A phenylalanine lay on a strand in the middle of the site, offering a flat, greasy ring with charged and polar residues farther out. It belonged to our target, an S-protein homolog from Erythranthe guttata, and facing it was a helical minibinder of 64 residues.

The target sequence: MASEKRKCIITPKYTIYVANSLPSDSPQLRLHCASKDDDLGFHNLTTGQIFKWDFCNSYIQNTLFFCHLWWGSKDRAFVVFSSKHRNECFSHSCYWEADPEGILFDGVYPPQILVKYYDWKNASGI

The starting binder: NKFLEILESVSPKKQSEIFKLMMEAIEISEDEEETADQIYEIMSKAESADELLDMLKDLKKKLQ

Folding the sequences together gives this model.
């Protein structure tokens, strides 16, 4: 069944991807993503799964999505999209990938060249 | 994870307030990445929902 398509009448539609590329013999990736207006909830991903969502970017109000990712004893919280930096998502796609080395990004989907943006942190406070 | 325990212990309304304060702090900041890191540290240090809300309100106040 095809996914429901979001229609943006005046503003561009953006799609955010958060993918699990962690080893299949390691803990699953748990994530929570939200904006001021939309709480996308908690999701558990197995290796190879992608959580994605669409939204219409507003030229009048800042749009910001913040995600918190957990991987076993590690986690990281970071901004996955901000209207201030929307130009990094070249084709209106923002692709984030959880790897053992950290959190990687590409502004196109499917990703071509992933760049590490963030390190994992230890969830117990360091 | 203490943050997740805090979220599970409070109403959906309080969860929404927590997330809204986080988003608002990032939106008004000059440096979104730095502010996101500060929020992560708050989430790591807070031991109760009230402490979490107080720390987020203080952060937002400093940014205004």

Every structure and binding change here was a computational prediction, and none was observed in an experiment.

That ring was the target's Phe66, and the binder's second and third helices met over it. Each design changed the best binder so far, called the baseline, which at first was the starting sequence.

## Design 1: positions 25 and 26

With A25I and I26A, predicted affinity decreased sharply. In the second helix, the binder's Ile26 had rested on the target's Leu64, Phe66 and Val79, whereas alanine reached only Leu64. Position 25 made no lasting contact either way, so the likelier cause was a poorly filled hydrophobic patch.

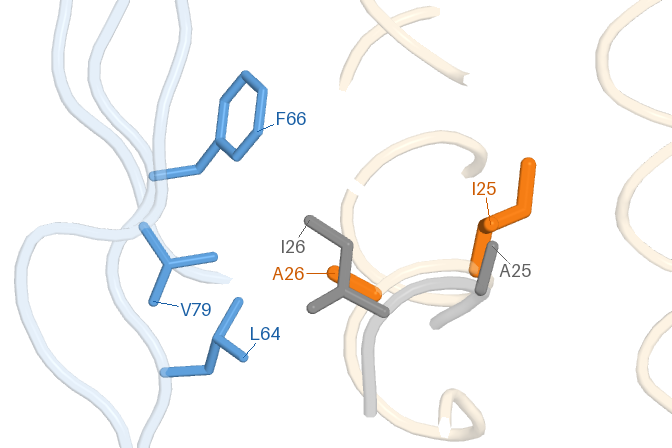
I26A and A25I beside the target's Leu64, Phe66 and Val79, with old side chains gray, new ones orange and target residues blue. In every panel, a dashed line is a polar contact in that particular model; some don't hold up in repeat predictions, and the text doesn't count them.

## Design 2: positions 19, 27 and 39

F19I, E27D and I39T were predicted to be very harmful. The binder's Ile19 still met the target's His32, and Asp27 kept the salt bridge to the target's Lys36. In the third helix, however, the polar Thr39 hardly reached target Phe66, which isoleucine had covered. That may have been the cost, though the changes were not separated.

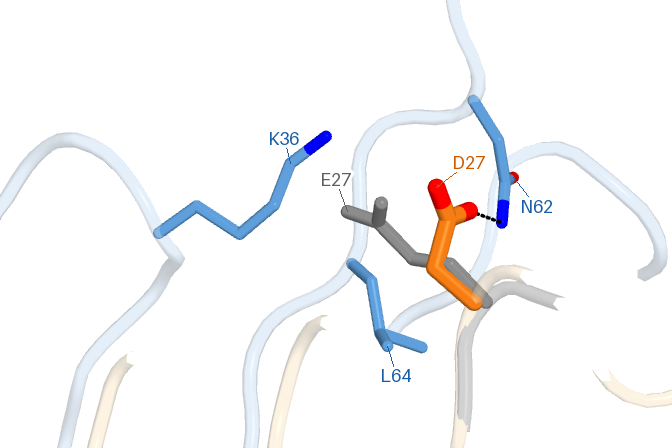
E27D with the target's Lys36, Asn62 and Leu64.

## Design 3: position 32

E32L alone made predicted binding much weaker. Early in the third helix, the binder's Glu32 had formed a hydrogen bond with the target's Ser82 and a salt bridge with its Lys84. Leucine could make neither and leaned on target Leu64 and His85 instead. Extra packing apparently could not replace a well-placed carboxylate.

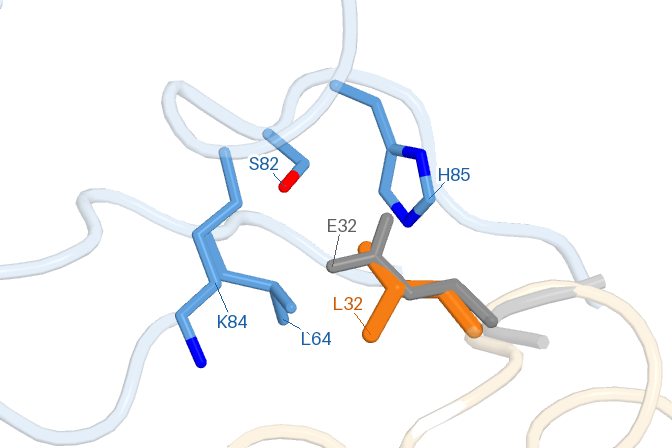
E32L among the target's Leu64, Ser82, Lys84 and His85.

## Design 4: positions 4, 36 and 43

L4F, A36M and M43N were predicted to diminish binding greatly, and the complex could not be modelled reliably. In the baseline, the binder's Leu4 touched the target's Phe42 and Trp70, Ala36 touched its Phe66, and Met43 its His68. Methionine may have crowded a space suited to alanine, but that remained a guess.

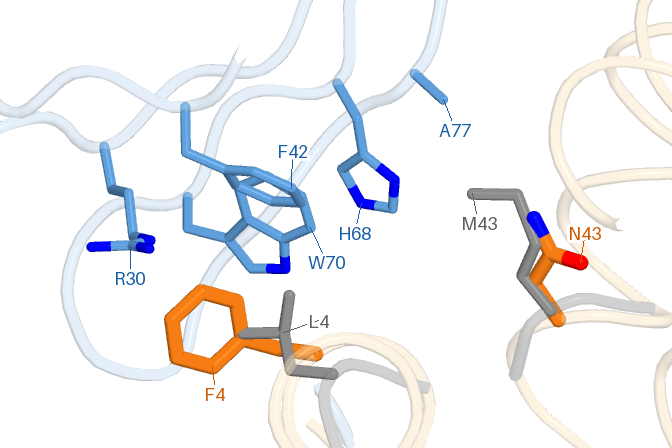
L4F and M43N near the target's Arg30, Phe42, His68, Trp70 and Ala77.

## Design 5: position 26

For I26D, predicted affinity decreased steeply, with no trustworthy bound structure. The binder's isoleucine had covered the target's Leu64, Phe66 and Val79. Aspartate there would have to shed water without finding a charged partner, a plausible reason for the loss.

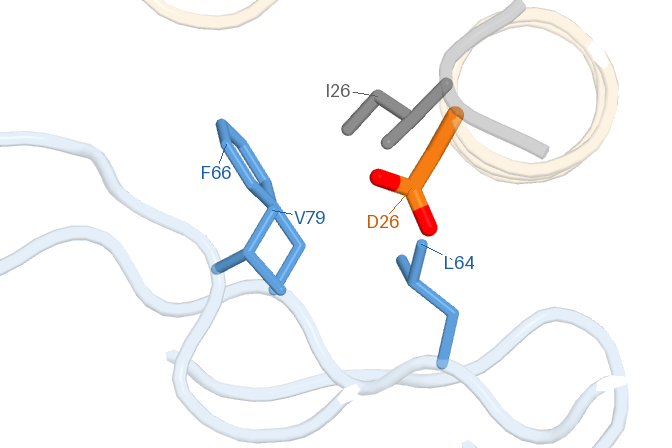
I26D laid onto the baseline's pose, with the target's Leu64, Phe66 and Val79.

## Design 6: positions 32 and 36

E32Q with A36L gave far weaker predicted binding and an uncertain placement. Glutamine removed the charge that had paired with the target's Lys84, while leucine added bulk where the binder's Ala36 had sat against target Phe66. Either could have been responsible.

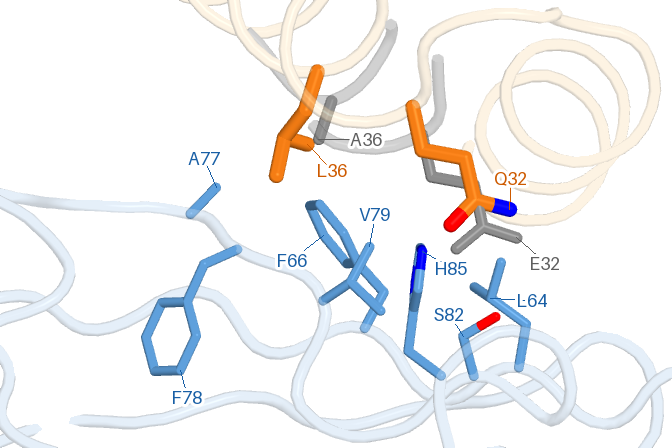
E32Q and A36L near the target's Leu64, Phe66, Val79, Ser82 and His85.

## Design 7: position 27

E27Y was predicted to be harmless, though no improvement, so the baseline stayed. The binder gave up a salt bridge to the target's Lys36 and contact with its Leu64, and the tyrosine settled against target Asn62. This salt bridge seemed replaceable, unlike the polar contacts of binder Glu32.

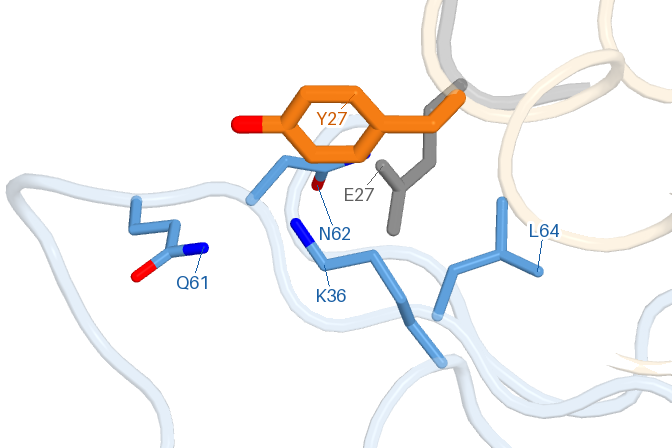
E27Y beside the target's Lys36, Gln61, Asn62 and Leu64.

## Design 8: positions 4, 19 and 37

After L4M, F19L and D37S, predicted affinity decreased substantially. In the first helix, the binder's Met4 kept the target's Trp70 but traded its Phe42 for Arg30. Binder Leu19 still touched target His32, while Ser37 lost the salt bridge that aspartate had made with target Arg76. That lost pairing and the missing ring at 19 were both suspects.

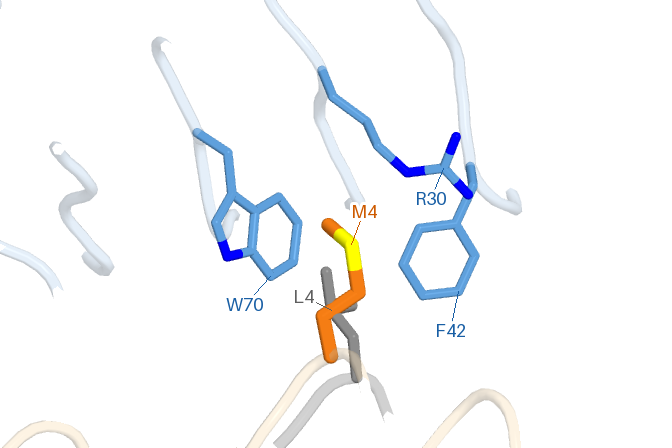
L4M with the target's Arg30, Phe42 and Trp70.

## Design 9: positions 4, 40 and 43

L4M, Y40H and M43I left predicted binding about level, and were not kept. The binder's His40 preserved tyrosine's hydrogen bond to the target's Asp75 and its packing on Ala77 and Lys121. Binder Met4 and Ile43 also retained their predecessors' partners. Methionine at 4 could thus be tolerated, pointing suspicion in design 8 toward the other changes.

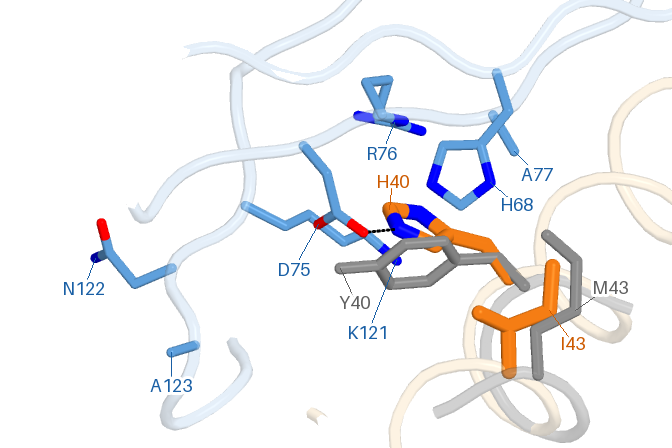
Y40H and M43I near the target's His68, Asp75, Arg76, Ala77 and Lys121.

## Design 10: positions 27 and 32

The pair E27D and E32T was predicted to be strongly harmful. The binder's Asp27 held on to the target's Lys36 and added hydrogen bonds. Binder Thr32, short and uncharged, lost target Ser82 and Lys84 and merely grazed His85. Given design 3, losing that glutamate was the likelier explanation.

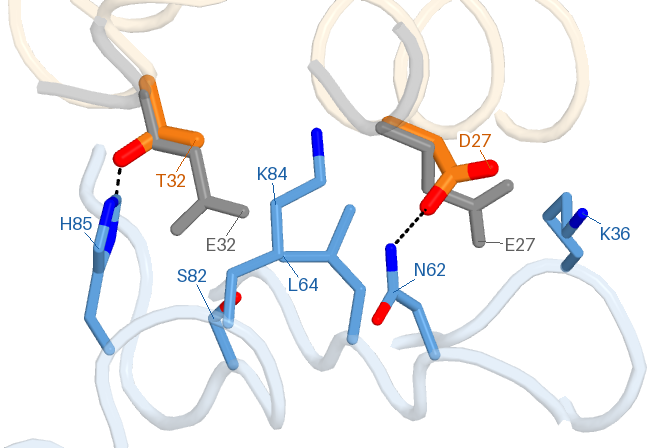
E27D and E32T with the target's Lys36, Asn62, Ser82, Lys84 and His85.

## Design 11: positions 7, 32 and 44

With L7N, E32F and S44E, predicted binding was much weaker, and no dependable arrangement emerged. The binder lost both the leucine that had touched the target's Phe42 and the glutamate that had engaged its Ser82 and Lys84. Binder Ser44 had lacked a regular partner. The blame could not be assigned to one change.

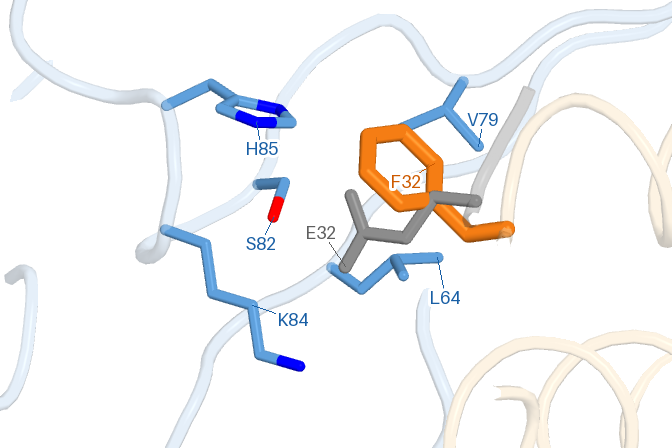
E32F near the target's Leu64, Val79, Ser82, Lys84 and His85.

## Design 12: positions 19, 23 and 32

F19W, M23F and E32R were predicted to diminish binding severely, leaving the binder's position in doubt. Bulkier residues replaced the binder's Phe19, which had met the target's His32, and Met23, which had met its Ser35, Lys36 and Phe66. Arginine also put a positive charge where target Lys84 had paired with a negative one. Crowding and repulsion were both plausible.

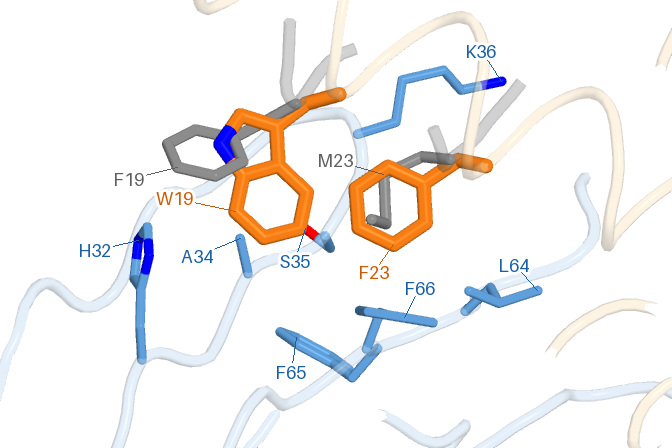
M23F and F19W near the target's His32, Ala34, Ser35, Lys36 and Phe66.

## Design 13: positions 23 and 44

With M23I and S44Y, predicted affinity increased, and this became the baseline. The binder's Ile23 left the target's Phe66 and lay along its Ala34, Ser35 and Lys36. Where serine had made no lasting contact, binder Tyr44 hydrogen-bonded to target Asp75 and packed against Ala123, Ser124 and Gly125. The wider interface probably helped, although neither change was tested alone.

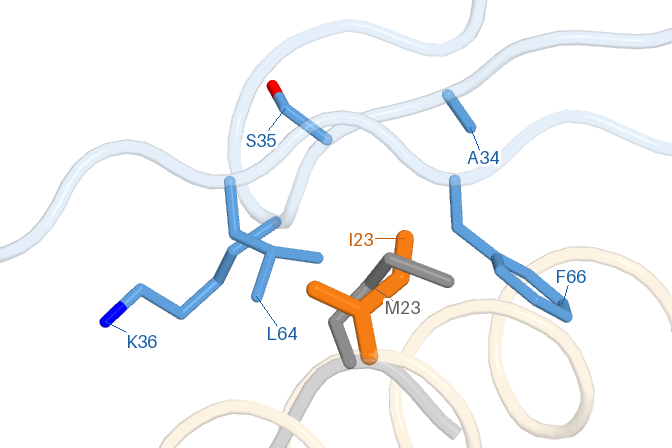
M23I with the target's Ala34, Ser35, Lys36, Leu64 and Phe66.

## Design 14: position 40

Y40M was predicted to boost binding and was carried forward. The binder's Tyr40 had hydrogen-bonded to the target's Asp75 and the backbone of its Asn122. Methionine gave up those bonds but added packing on target Arg76 and Ala77 while keeping Asp75 and Lys121. With binder Tyr44 already bonding to Asp75, a flexible nonpolar chain may have fitted better here.

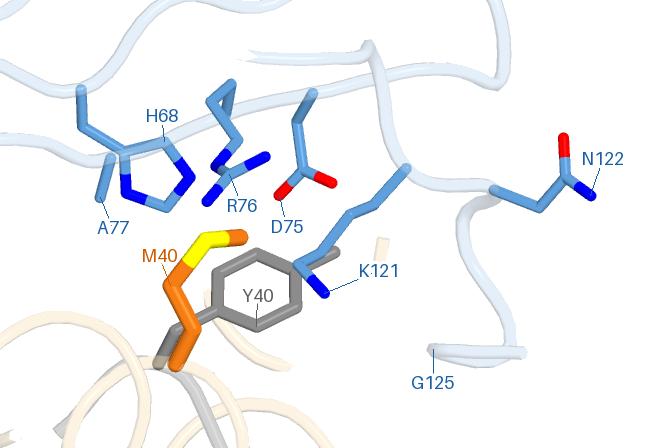
Y40M among the target's Asp75, Arg76, Ala77, Lys121 and Asn122.

## Design 15: position 5

E5D made no appreciable difference to predicted affinity, and the baseline stood. Neither acid at this first-helix position made steady contact with the target, and the charge was conserved.

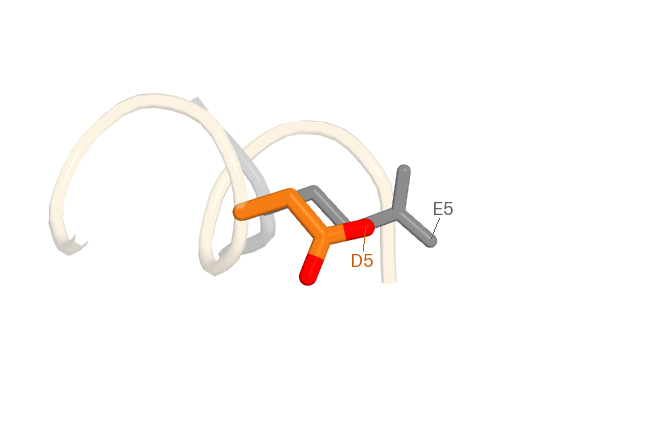
E5D, with no target residue close enough to be drawn.

## Design 16: positions 40 and 44

M40Q and Y44D made predicted binding far weaker. The binder's Gln40 retained most of methionine's packing and added hydrogen bonds. Binder Asp44, however, lost tyrosine's contacts and sat close to the target's Asp75, suggesting repulsion between like charges. Farther away, the salt bridge from binder Glu32 to target Lys84 also disappeared.

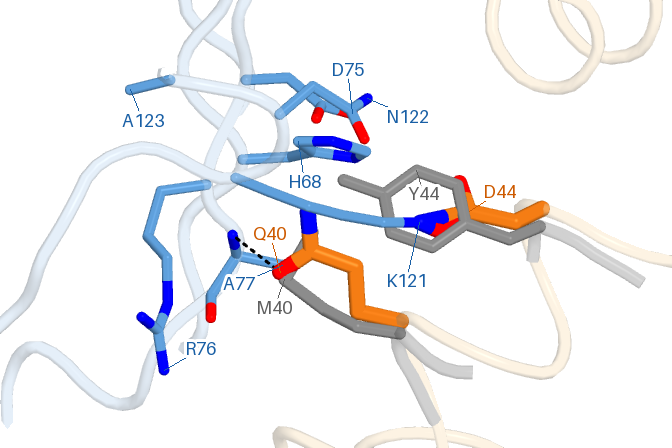
M40Q and Y44D near the target's Asp75, Arg76, Ala77, Lys121 and Ala123.

## Design 17: positions 22, 26 and 43

M22E, I26L and M43Q were together predicted to be helpful, giving a new baseline. The binder's Leu26 covered the target's Leu64, Phe66 and Val79 as isoleucine had. Binder Glu22 still touched Phe66, while Gln43 only brushed target His68. Elsewhere, binder Asn1 gained a hydrogen bond to target Trp70, and binder Glu32 one to target His85, though the salt bridge to target Lys36 was lost. The contacts did not clearly explain the gain.

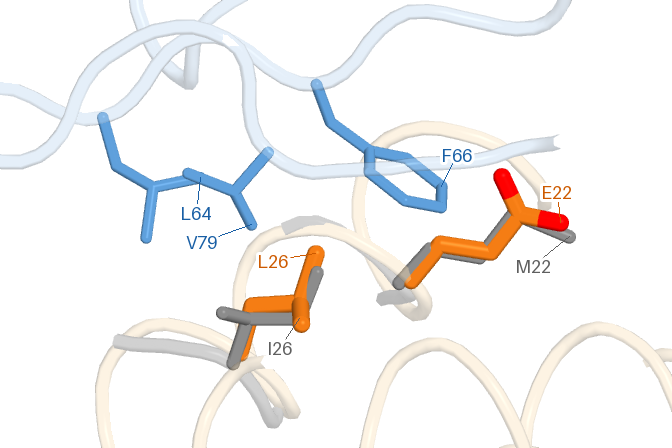
I26L and M22E with the target's Leu64, Phe66 and Val79.

## Design 18: positions 3, 19 and 26

Following F3I, F19Y and L26Y, predicted affinity decreased markedly. The binder's Phe3 had packed against the target's His68 and Trp70, which isoleucine scarcely reached. Binder Tyr19 gained a hydrogen bond to target His32 but exchanged Phe42 for Phe66, and binder Tyr26 kept leucine's partners. Lost aromatic packing at 3 or excess bulk at 26 could have contributed.

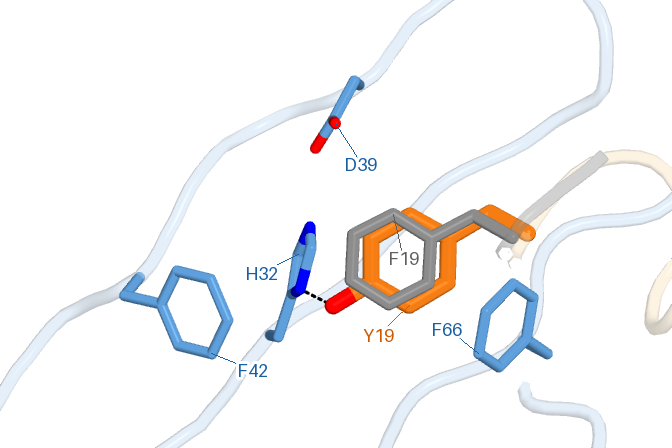
F19Y with the target's His32, Asp39, Phe42 and Phe66.

## What the target wanted

The best binder was design 17, carrying M22E, M23I, I26L, Y40M, M43Q and S44Y. Its predicted binding was much stronger than at the start, and its interface was modelled with confidence.

The final binder: NKFLEILESVSPKKQSEIFKLEIEALEISEDEEETADQIMEIQYKAESADELLDMLKDLKKKLQ

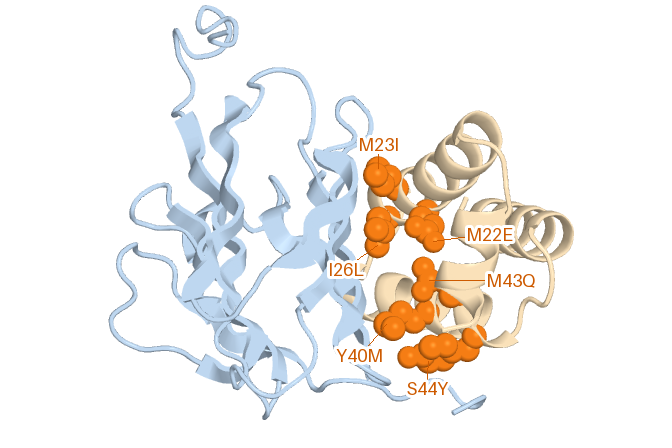
The whole final complex, with the target pale blue, the binder pale orange and side chains that differ from the start as orange spheres.

At the centre, the predictions favored leucine or isoleucine at binder position 26, over the target's Leu64, Phe66 and Val79, with binder Ile39 alongside. They favored glutamate at 32, facing the target's Ser82, Lys84 and His85, since every design that replaced it fared much worse. On the other flank they favored methionine at 40 and, with less direct evidence, tyrosine at 44 beside the target's Asp75.

Combined changes also suggested keeping the binder's Phe3 and Phe19 against target aromatic rings, Ala36 small, and Asp37 paired with target Arg76. Binder positions 5, 27 and 43 appeared more forgiving. The predictions argued against a small or charged residue at 26, loss of the glutamate at 32, and probably an acid at 44 next to the target's Asp75.